Engineer: What surface does the binder cover on this target, a TonB C-terminal domain-containing protein from Enterobacteriaceae?

Analyst: It lies across the face of several strands, reaching a nearby helix and a loop. Both the structures and the effect of each swap come from computation, not measurement.

Engineer: The target sequence is MKKTLPLVCAVLISNVAFAIENKEEISPVRISCPFPYYPAYAMANKISGIVTYFATVNEKGEVTSVATTGTEIFFRETRSAIRKCKFEPGRPGIARGTIRFRPSQP

The starting design, an 81-residue minibinder, is SFNFSPDKDYTAEEMIRILDAVEAGQLSREELEKARVALQEQLKRKKEAGDADDSNADLLAILIKQVEARLAKLEAEEKQQ

Computed backbone of the complex, before any changes:
């Protein structure tokens, strides 16, 4: 008699799939983003910094809001660029990332 | 490990840790409800102080929406049982 108990235990994998349905970590998938402009004052004074951004992405893959933290002089240019990002449709959520600003010449 | 208070002004670092916990599913319904109230009160205080246009207000708004989305998901899951 074939032992179907392993397949029944494999049906208990449905319980694992149930747990997978609760994952909130499905992140938006980025298609493209423009580079942020370097602020003129920061470039002239060789100011560098880091910005962490958080972007709300809708079902169409469009950015609907942006928050930033980090080096404040770069916030406006970061928000402007991230608002123009395109994401894969059907994966709404919060996209996040880090942008490092270094003066030209590297 | 969060003890949400409606009187506290959360820093950006704390908001990021709250967002991480929400996305990881680490907060109970009760904790999420308390977080929503606390964050909404902070956003209200920032608007009343005229600080609603700063980046922390934007992060608060995003975090509140994420908390609300998680609560809505939990409610929908309970109705499917």
């Amino acid at each position: 008699m074939k032992k179907t108990l392993p397949l029944v235990c494999a049906v208990l994998i449905s319980n694992v799939a149930f747990a997978i349905e609760n994952k909130e970590e499905i992140s938006p998938v980025r298609i493209s983003c423009p580079f942020p402009y370097y602020p003129a004052y920061a470039m002239a004074n060789k100011i560098s910094g880091i910005v962490t951004y958080f972007a709300t992405v809708n079902e169409k893959g469009e950015v609907t809001s942006v928050a930033t933290t980090g080096t404040e002089i770069f916030f406006r240019e970061t928000r402007s660029a991230i608002r123009k990002c395109k994401f894969e449709p059907g994966r709404p959520g919060i996209a996040r990332g880090t942008i490092r600003f270094r003066p030209s010449q590297p | 490990s969060f003890n949400f208070s409606p009187d506290k002004d959360y820093t950006a670092e704390e908001m990021i840790r709250i967002l991480d916990a929400v996305e990881a599913g680490q907060l109970s319904r009760e904790e999420l409800e308390k977080a929503r109230v606390a964050l909404q009160e902070q956003l209200k205080r920032k608007k009343e102080a005229g600080d609603a246009d700063d980046s922390n207000a934007d992060l608060l708004a995003i975090l509140i929406k994420q908390v609300e989305a998680r609560l809505a998901k939990l409610e929908a899951e309970e109705k499917q049982q």

How do they meet?

Analyst: From the binder's first helix, I16 and L19 rest on target F54, while D20 and E23 form salt bridges with target R96. From its third helix, S55, D58, L59 and I62 cover a patch that includes target F54, V66, A67, F75 and I94. Further along, binder R70 and K73 pair with target E24.

Engineer: Real talk, is K73R in the binder bad news for predicted binding?

Analyst: Yes, predicted binding suffers badly. Binder K73 forms a salt bridge with target E24, but the arginine finds no lasting partner. The charge is the same, so the bulkier, flatter tip may simply fit this pairing poorly. K73 stays.

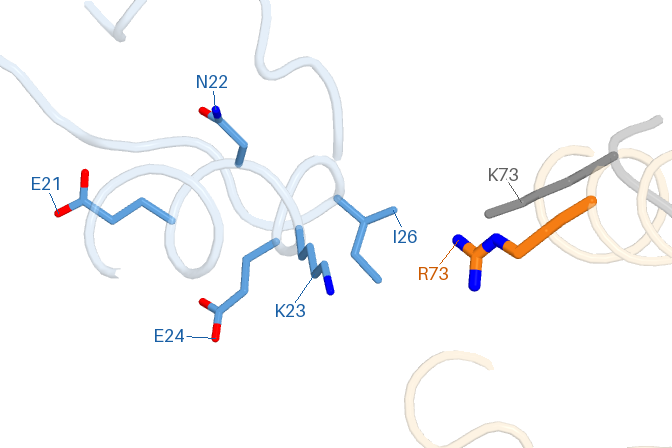
Binder swap K73R near target K23 and E24, with the old side chain in gray, the new one in orange and target residues in blue. These views use one predicted model apiece and draw its polar contacts as dashes; the text goes by what most predictions agree on, which may be fewer bonds.

Engineer: Is modelled binding preserved in the I62D variant?

Analyst: No, it's greatly reduced in the model. Binder I62 nestles among target F54, V66, A67 and I94, and with aspartate there is no reliable placement for the binder. Burying a charge among nonpolar side chains is probably too costly.

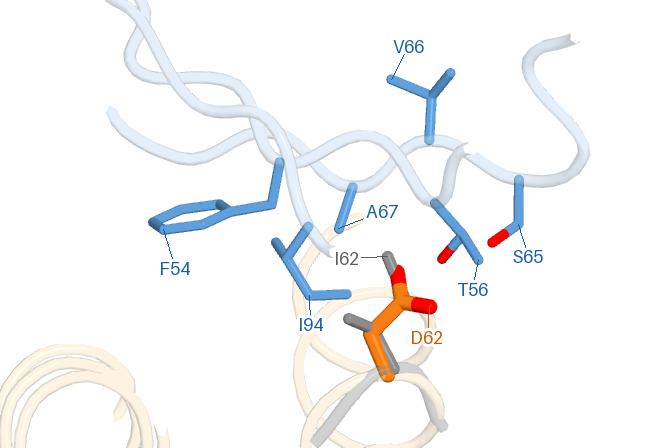
I62D laid onto the earlier design's pose, by target F54, V66, A67 and I94.

Engineer: Determine whether D58N retains, exceeds or falls short of the running best's predicted binding.

Analyst: It's predicted to fall far short. Binder D58 lies against target A67, and the asparagine variant has no convincing docked position. The side chains are similar in size, which suggests the charge matters, though the contact with alanine doesn't explain why.

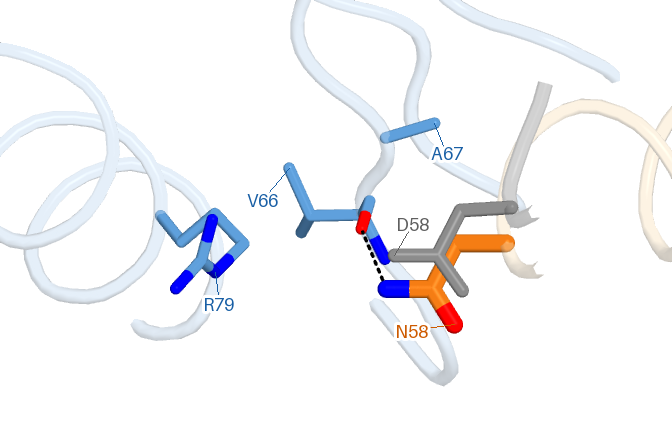
D58N beside target V66, A67 and R79.

Engineer: Tell me whether L19Q tends to improve or spoil computed binding.

Analyst: It spoils computed binding severely. Binder L19 leans on the ring of target F54, and with glutamine the placement becomes uncertain. A polar amide is likely a poor substitute for hydrocarbon against that ring.

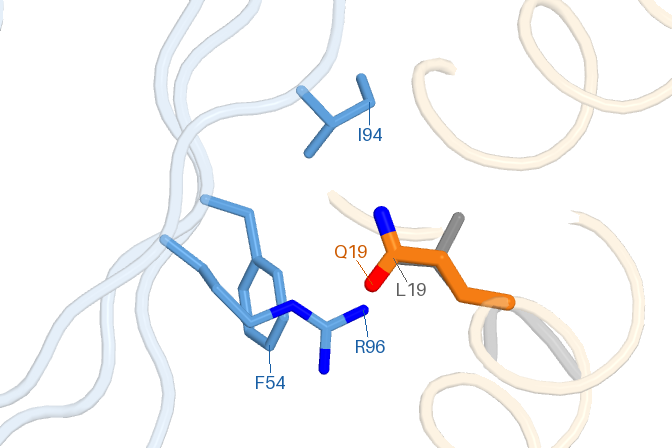
L19Q laid onto the earlier design's pose, by target F54, I94 and R96.

Engineer: Does L19S reduce the binder's predicted affinity?

Analyst: Yes, predicted affinity decreases, though less than with glutamine. The binder takes a different pose, where S19 touches target A67 in place of F54. Serine seems too small and polar to hold the original arrangement, so the starting design remains the running best.

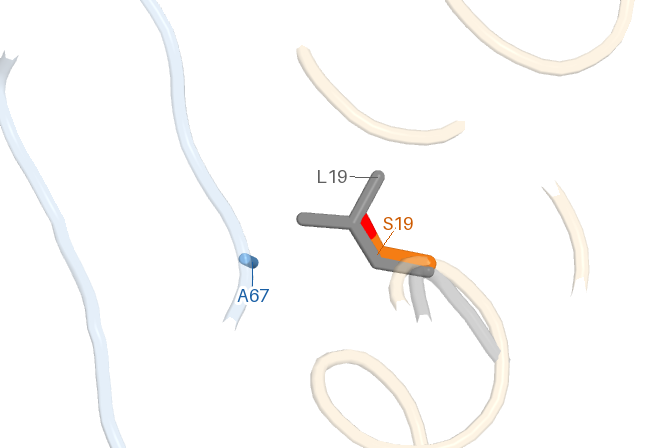
L19S near target A67, with the old binder laid onto the new pose.

Engineer: True or false: S55E strengthens modelled binding.

Analyst: False; modelled binding gets much weaker. Binder S55 sits against target F75, and the glutamate variant doesn't settle into a dependable pose. A longer, charged side chain may be hard to accommodate beside that ring.

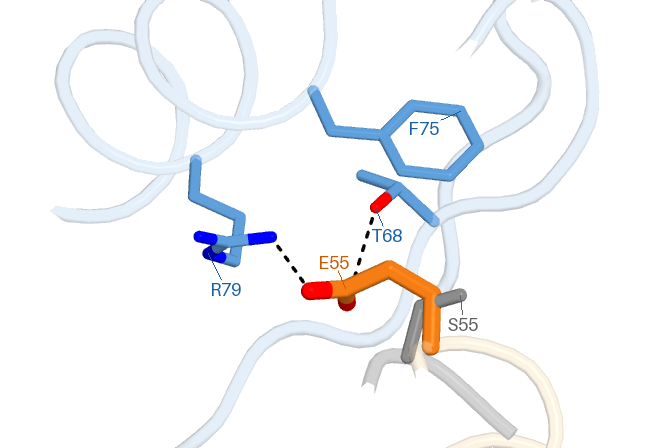
S55E beside target T68, F75 and R79.

Engineer: Is L19F bad news for predicted binding?

Analyst: No, good news: predicted binding rises. Where leucine meets target F54, phenylalanine also reaches target I94 and R96. The broad ring plausibly covers more nonpolar surface, enough to outweigh the loss of the salt bridge between binder E23 and target R96. This variant becomes the running best.

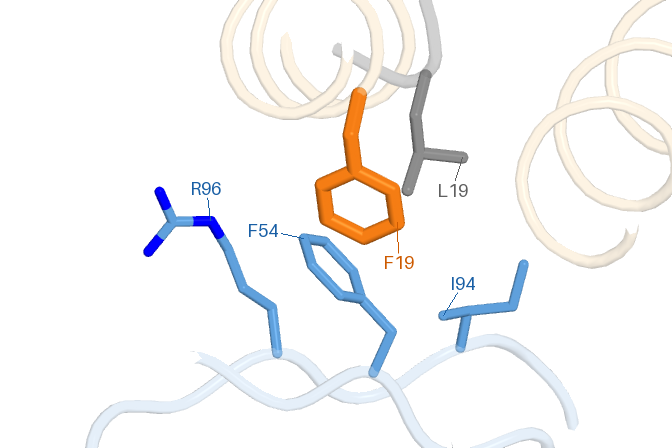
L19F among target F54, I94 and R96.

Engineer: With F19 in place, does I62N preserve computed binding?

Analyst: No, computed binding drops sharply. The pose shifts, and N62 ends up at target T69, away from the nonpolar cluster that isoleucine fills. Binder F19 and Q66 also lose their hold on target I94. Even without a charge, a polar group seems unwelcome here.

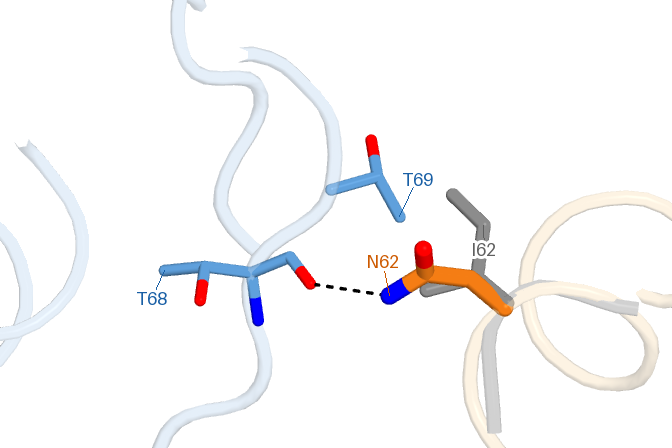
I62N near target T68 and T69, with the old binder laid onto the new pose.

Engineer: Does D20N retain, exceed or fall short of the running best in the predictions?

Analyst: It falls well short of its predicted binding. Binder D20 forms a salt bridge with target R96, and the neutral amide leaves the binder without a trustworthy pose. With the bridge from binder E23 already gone, this charge pair may be especially hard to spare.

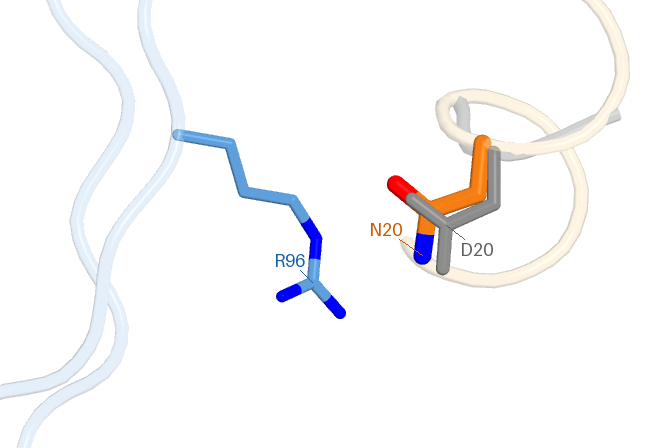
D20N laid onto the earlier design's pose, by target R96.

Engineer: Does I62L tend to improve modelled binding or spoil it?

Analyst: It spoils modelled binding by a wide margin. Leucine keeps target F54 and I94 but loses V66 and A67, and a new contact between binder L59 and target T69 doesn't compensate. Being nonpolar is apparently not enough: isoleucine branches closer to the backbone, and that shape seems to suit the site.

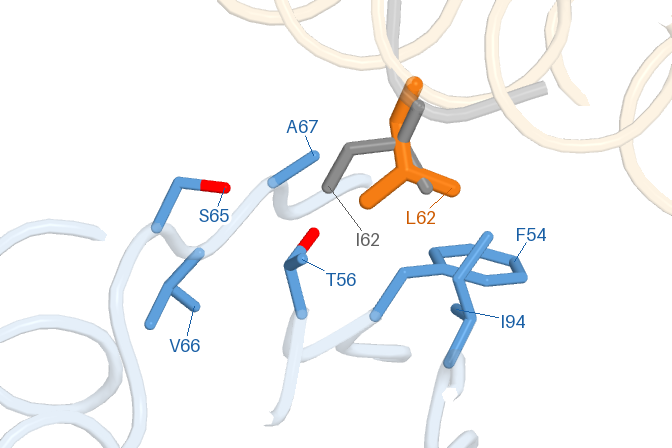
I62L among target F54, V66, A67 and I94.

Engineer: Does L59E lower predicted affinity?

Analyst: Yes, predicted affinity falls steeply. Binder L59 rests on target F54 in the running best, while the glutamate variant can't be placed with confidence. The likely cost is trading a greasy contact for a charge that prefers water.

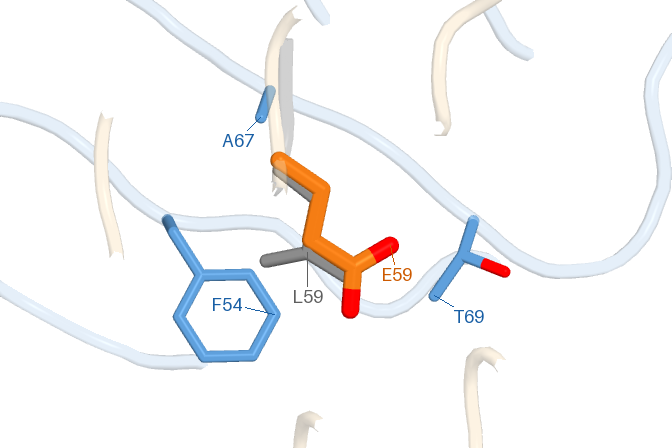
L59E laid onto the earlier design's pose, by target F54, A67 and T69.

Engineer: True or false: E23R in the binder strengthens computed binding.

Analyst: True, computed binding improves. Binder E23 only grazes target S27. Arginine lies along target E25 and S27, forms a salt bridge with E25 and hydrogen-bonds to the backbone of target I94. Its own backbone hydrogen-bonds to that of E25, and binder Q66 gains a hydrogen bond to E25 too. A long, positive side chain appears to tie the acidic loop to the strands. The running best now carries F19 and R23.

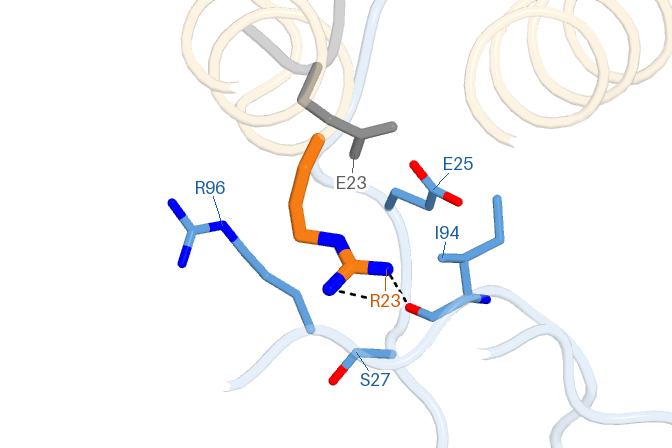
E23R among target E25, S27, I94 and R96.

Engineer: Real talk, does Q66E hurt predicted binding?

Analyst: Yes, predicted binding suffers heavily. Binder Q66 hydrogen-bonds to target E25 and touches target I94, whereas glutamate puts a negative charge next to E25. Repulsion probably drives the shift in pose that follows. Binder R23 loses its backbone hydrogen bond to E25, and binder I62 leaves target V66, although binder L59 picks up target T69.

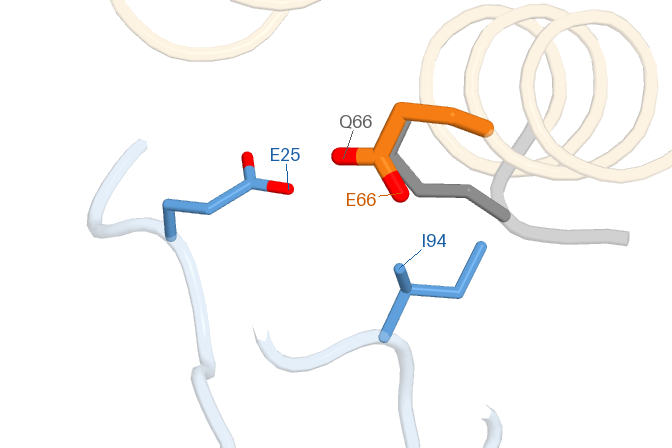
Q66E beside target E25 and I94.

Engineer: Is modelled binding preserved if K73R is made on this running best?

Analyst: Yes, it's essentially preserved in the model. Here binder K73 has no stable target contact, and arginine only brushes target E24 and E25, while binder K65 gains a contact with target T56. The swap that costs the starting design so much presumably has no salt bridge to break now. With no clear gain, K73 stays.

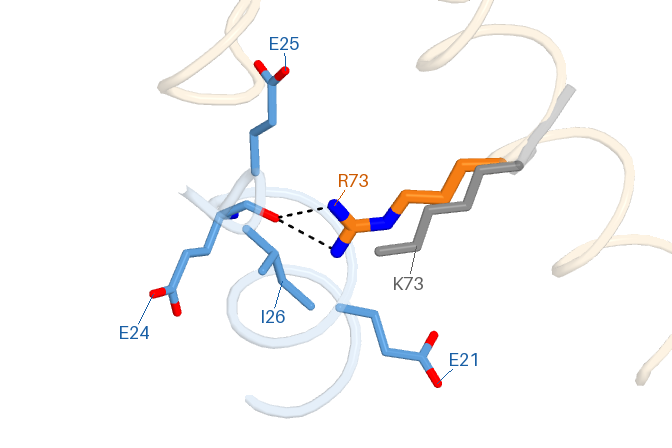
K73R near target E21, E24, E25 and I26.

Engineer: Determine how Q66I compares with the running best in predicted binding.

Analyst: It's predicted to fall a long way short. Isoleucine can't make glutamine's hydrogen bond and hardly reaches target E25 or I94. Binder L59 gains target T69, but binder R23 loses its salt bridge to E25 and binder I62 loses target V66. Together with Q66E, this suggests the position needs a side chain that can donate a hydrogen bond.

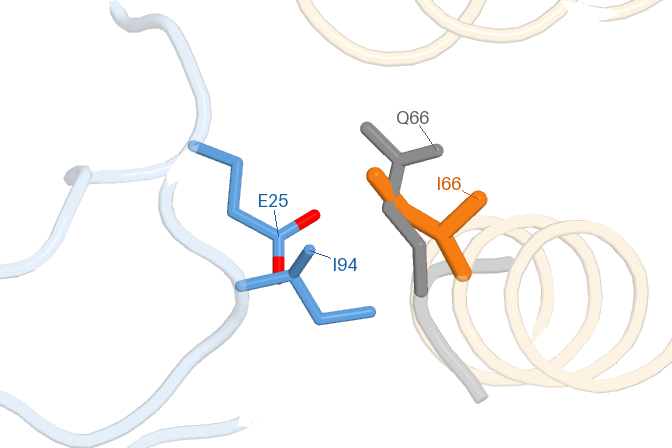
Q66I beside target E25 and I94.

Engineer: Tell me whether L74M improves or spoils computed binding.

Analyst: It seems to do neither in the computation. Binder L74 just skims target E21 and N22, and methionine makes no persistent contact. The position probably contributes little with either residue, and L74 is kept.

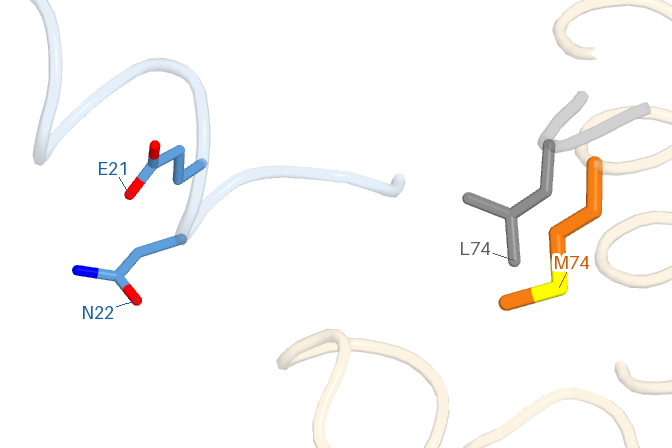
L74M near target E21 and N22.

Engineer: Does A12L reduce expected affinity?

Analyst: Yes, expected affinity decreases greatly. Binder A12 scarcely meets target T69, and leucine makes a fuller contact there. But binder I16 comes off target F54, and binder R23 loses its salt bridge to target E25. The extra bulk may wedge the first helix away from more valuable contacts.

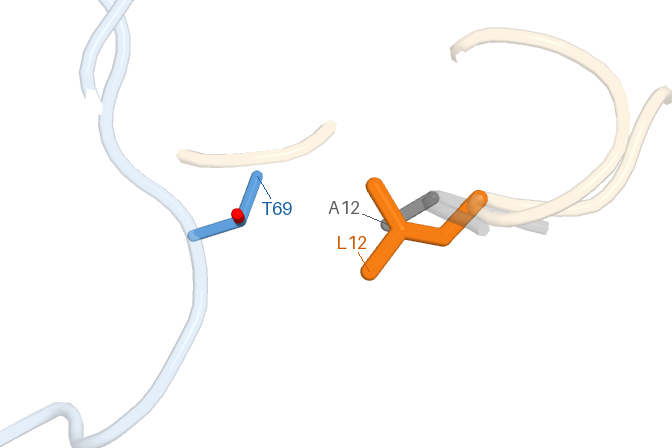
A12L beside target T69.

Engineer: True or false: R23M strengthens predicted binding.

Analyst: False; predicted binding gets weaker. Methionine still lies along target E25 and S27, but the salt bridge and hydrogen bonds of binder R23 disappear, as does the bond from binder Q66 to E25. Binder R70 and K73 pair with E25 instead, and binder A12 meets target T69, without making up the loss. Arginine's polar tip seems to add something that length alone can't.

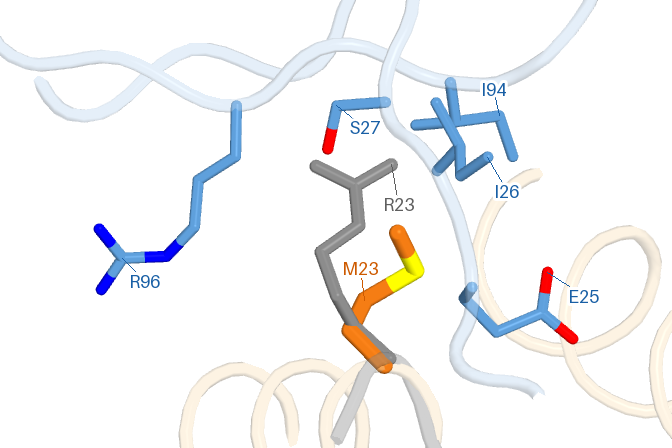
R23M among target E25, S27, I94 and R96.

Engineer: Is F19V bad news for modelled binding?

Analyst: Yes, modelled binding takes a large loss. Valine keeps target F54 but doesn't reach I94 or R96 as the ring does. Across the residues tried at binder position 19, a side chain that is both large and nonpolar appears to serve best.

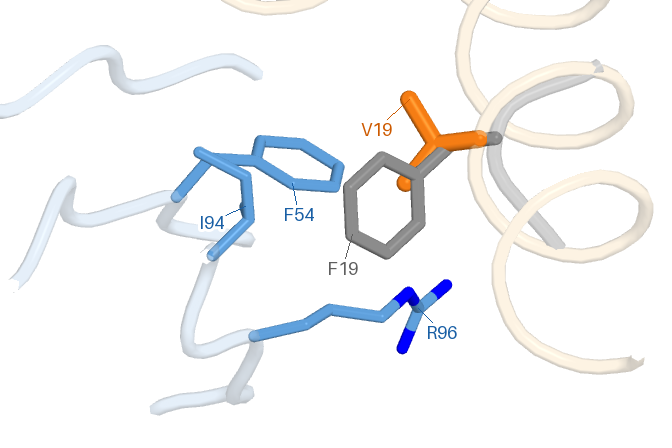
F19V by target F54, I94 and R96.

Engineer: Which design comes out best overall?

Analyst: The one carrying L19F and E23R, which has a confidently modelled interface and is predicted to bind far better than the start. Its sequence is SFNFSPDKDYTAEEMIRIFDAVRAGQLSREELEKARVALQEQLKRKKEAGDADDSNADLLAILIKQVEARLAKLEAEEKQQ

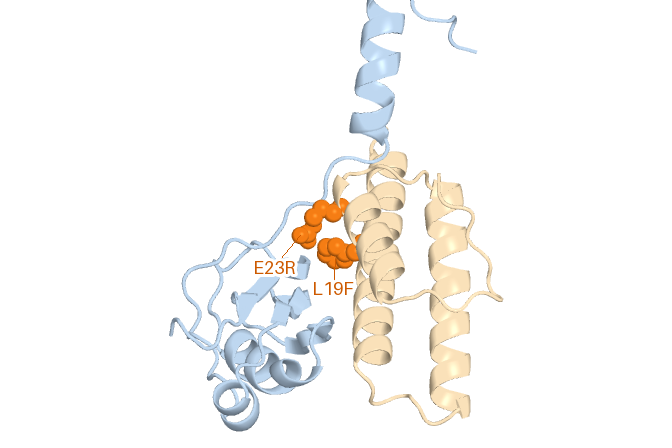
The whole final complex, with the target in pale blue, the binder in pale orange and the side chains changed by L19F and E23R as orange spheres.

Engineer: So what does this target want from a binder?

Analyst: The predictions favor a closely fitted nonpolar center around target F54, A67 and I94. Binder I16, F19, L59 and I62 supply it, with a broad ring preferred at 19 and isoleucine's particular shape at 62.

Around that center they favor matched polar partners: binder D20 for target R96, and binder R23 and Q66 for target E25. Binder R70 adds a hydrogen bond to the backbone of target K23. Binder A12 and S55 look best left small, and D58 is preferred to its neutral counterpart. Binder positions 73 and 74 tolerate the conservative swaps tried once F19 and R23 are in place.

The predictions argue against polar or charged side chains in the center, a smaller residue at binder position 19, an acid facing target E25, and added bulk that wins a local contact at the expense of others. Even a conservative swap needs checking in the design that will carry it.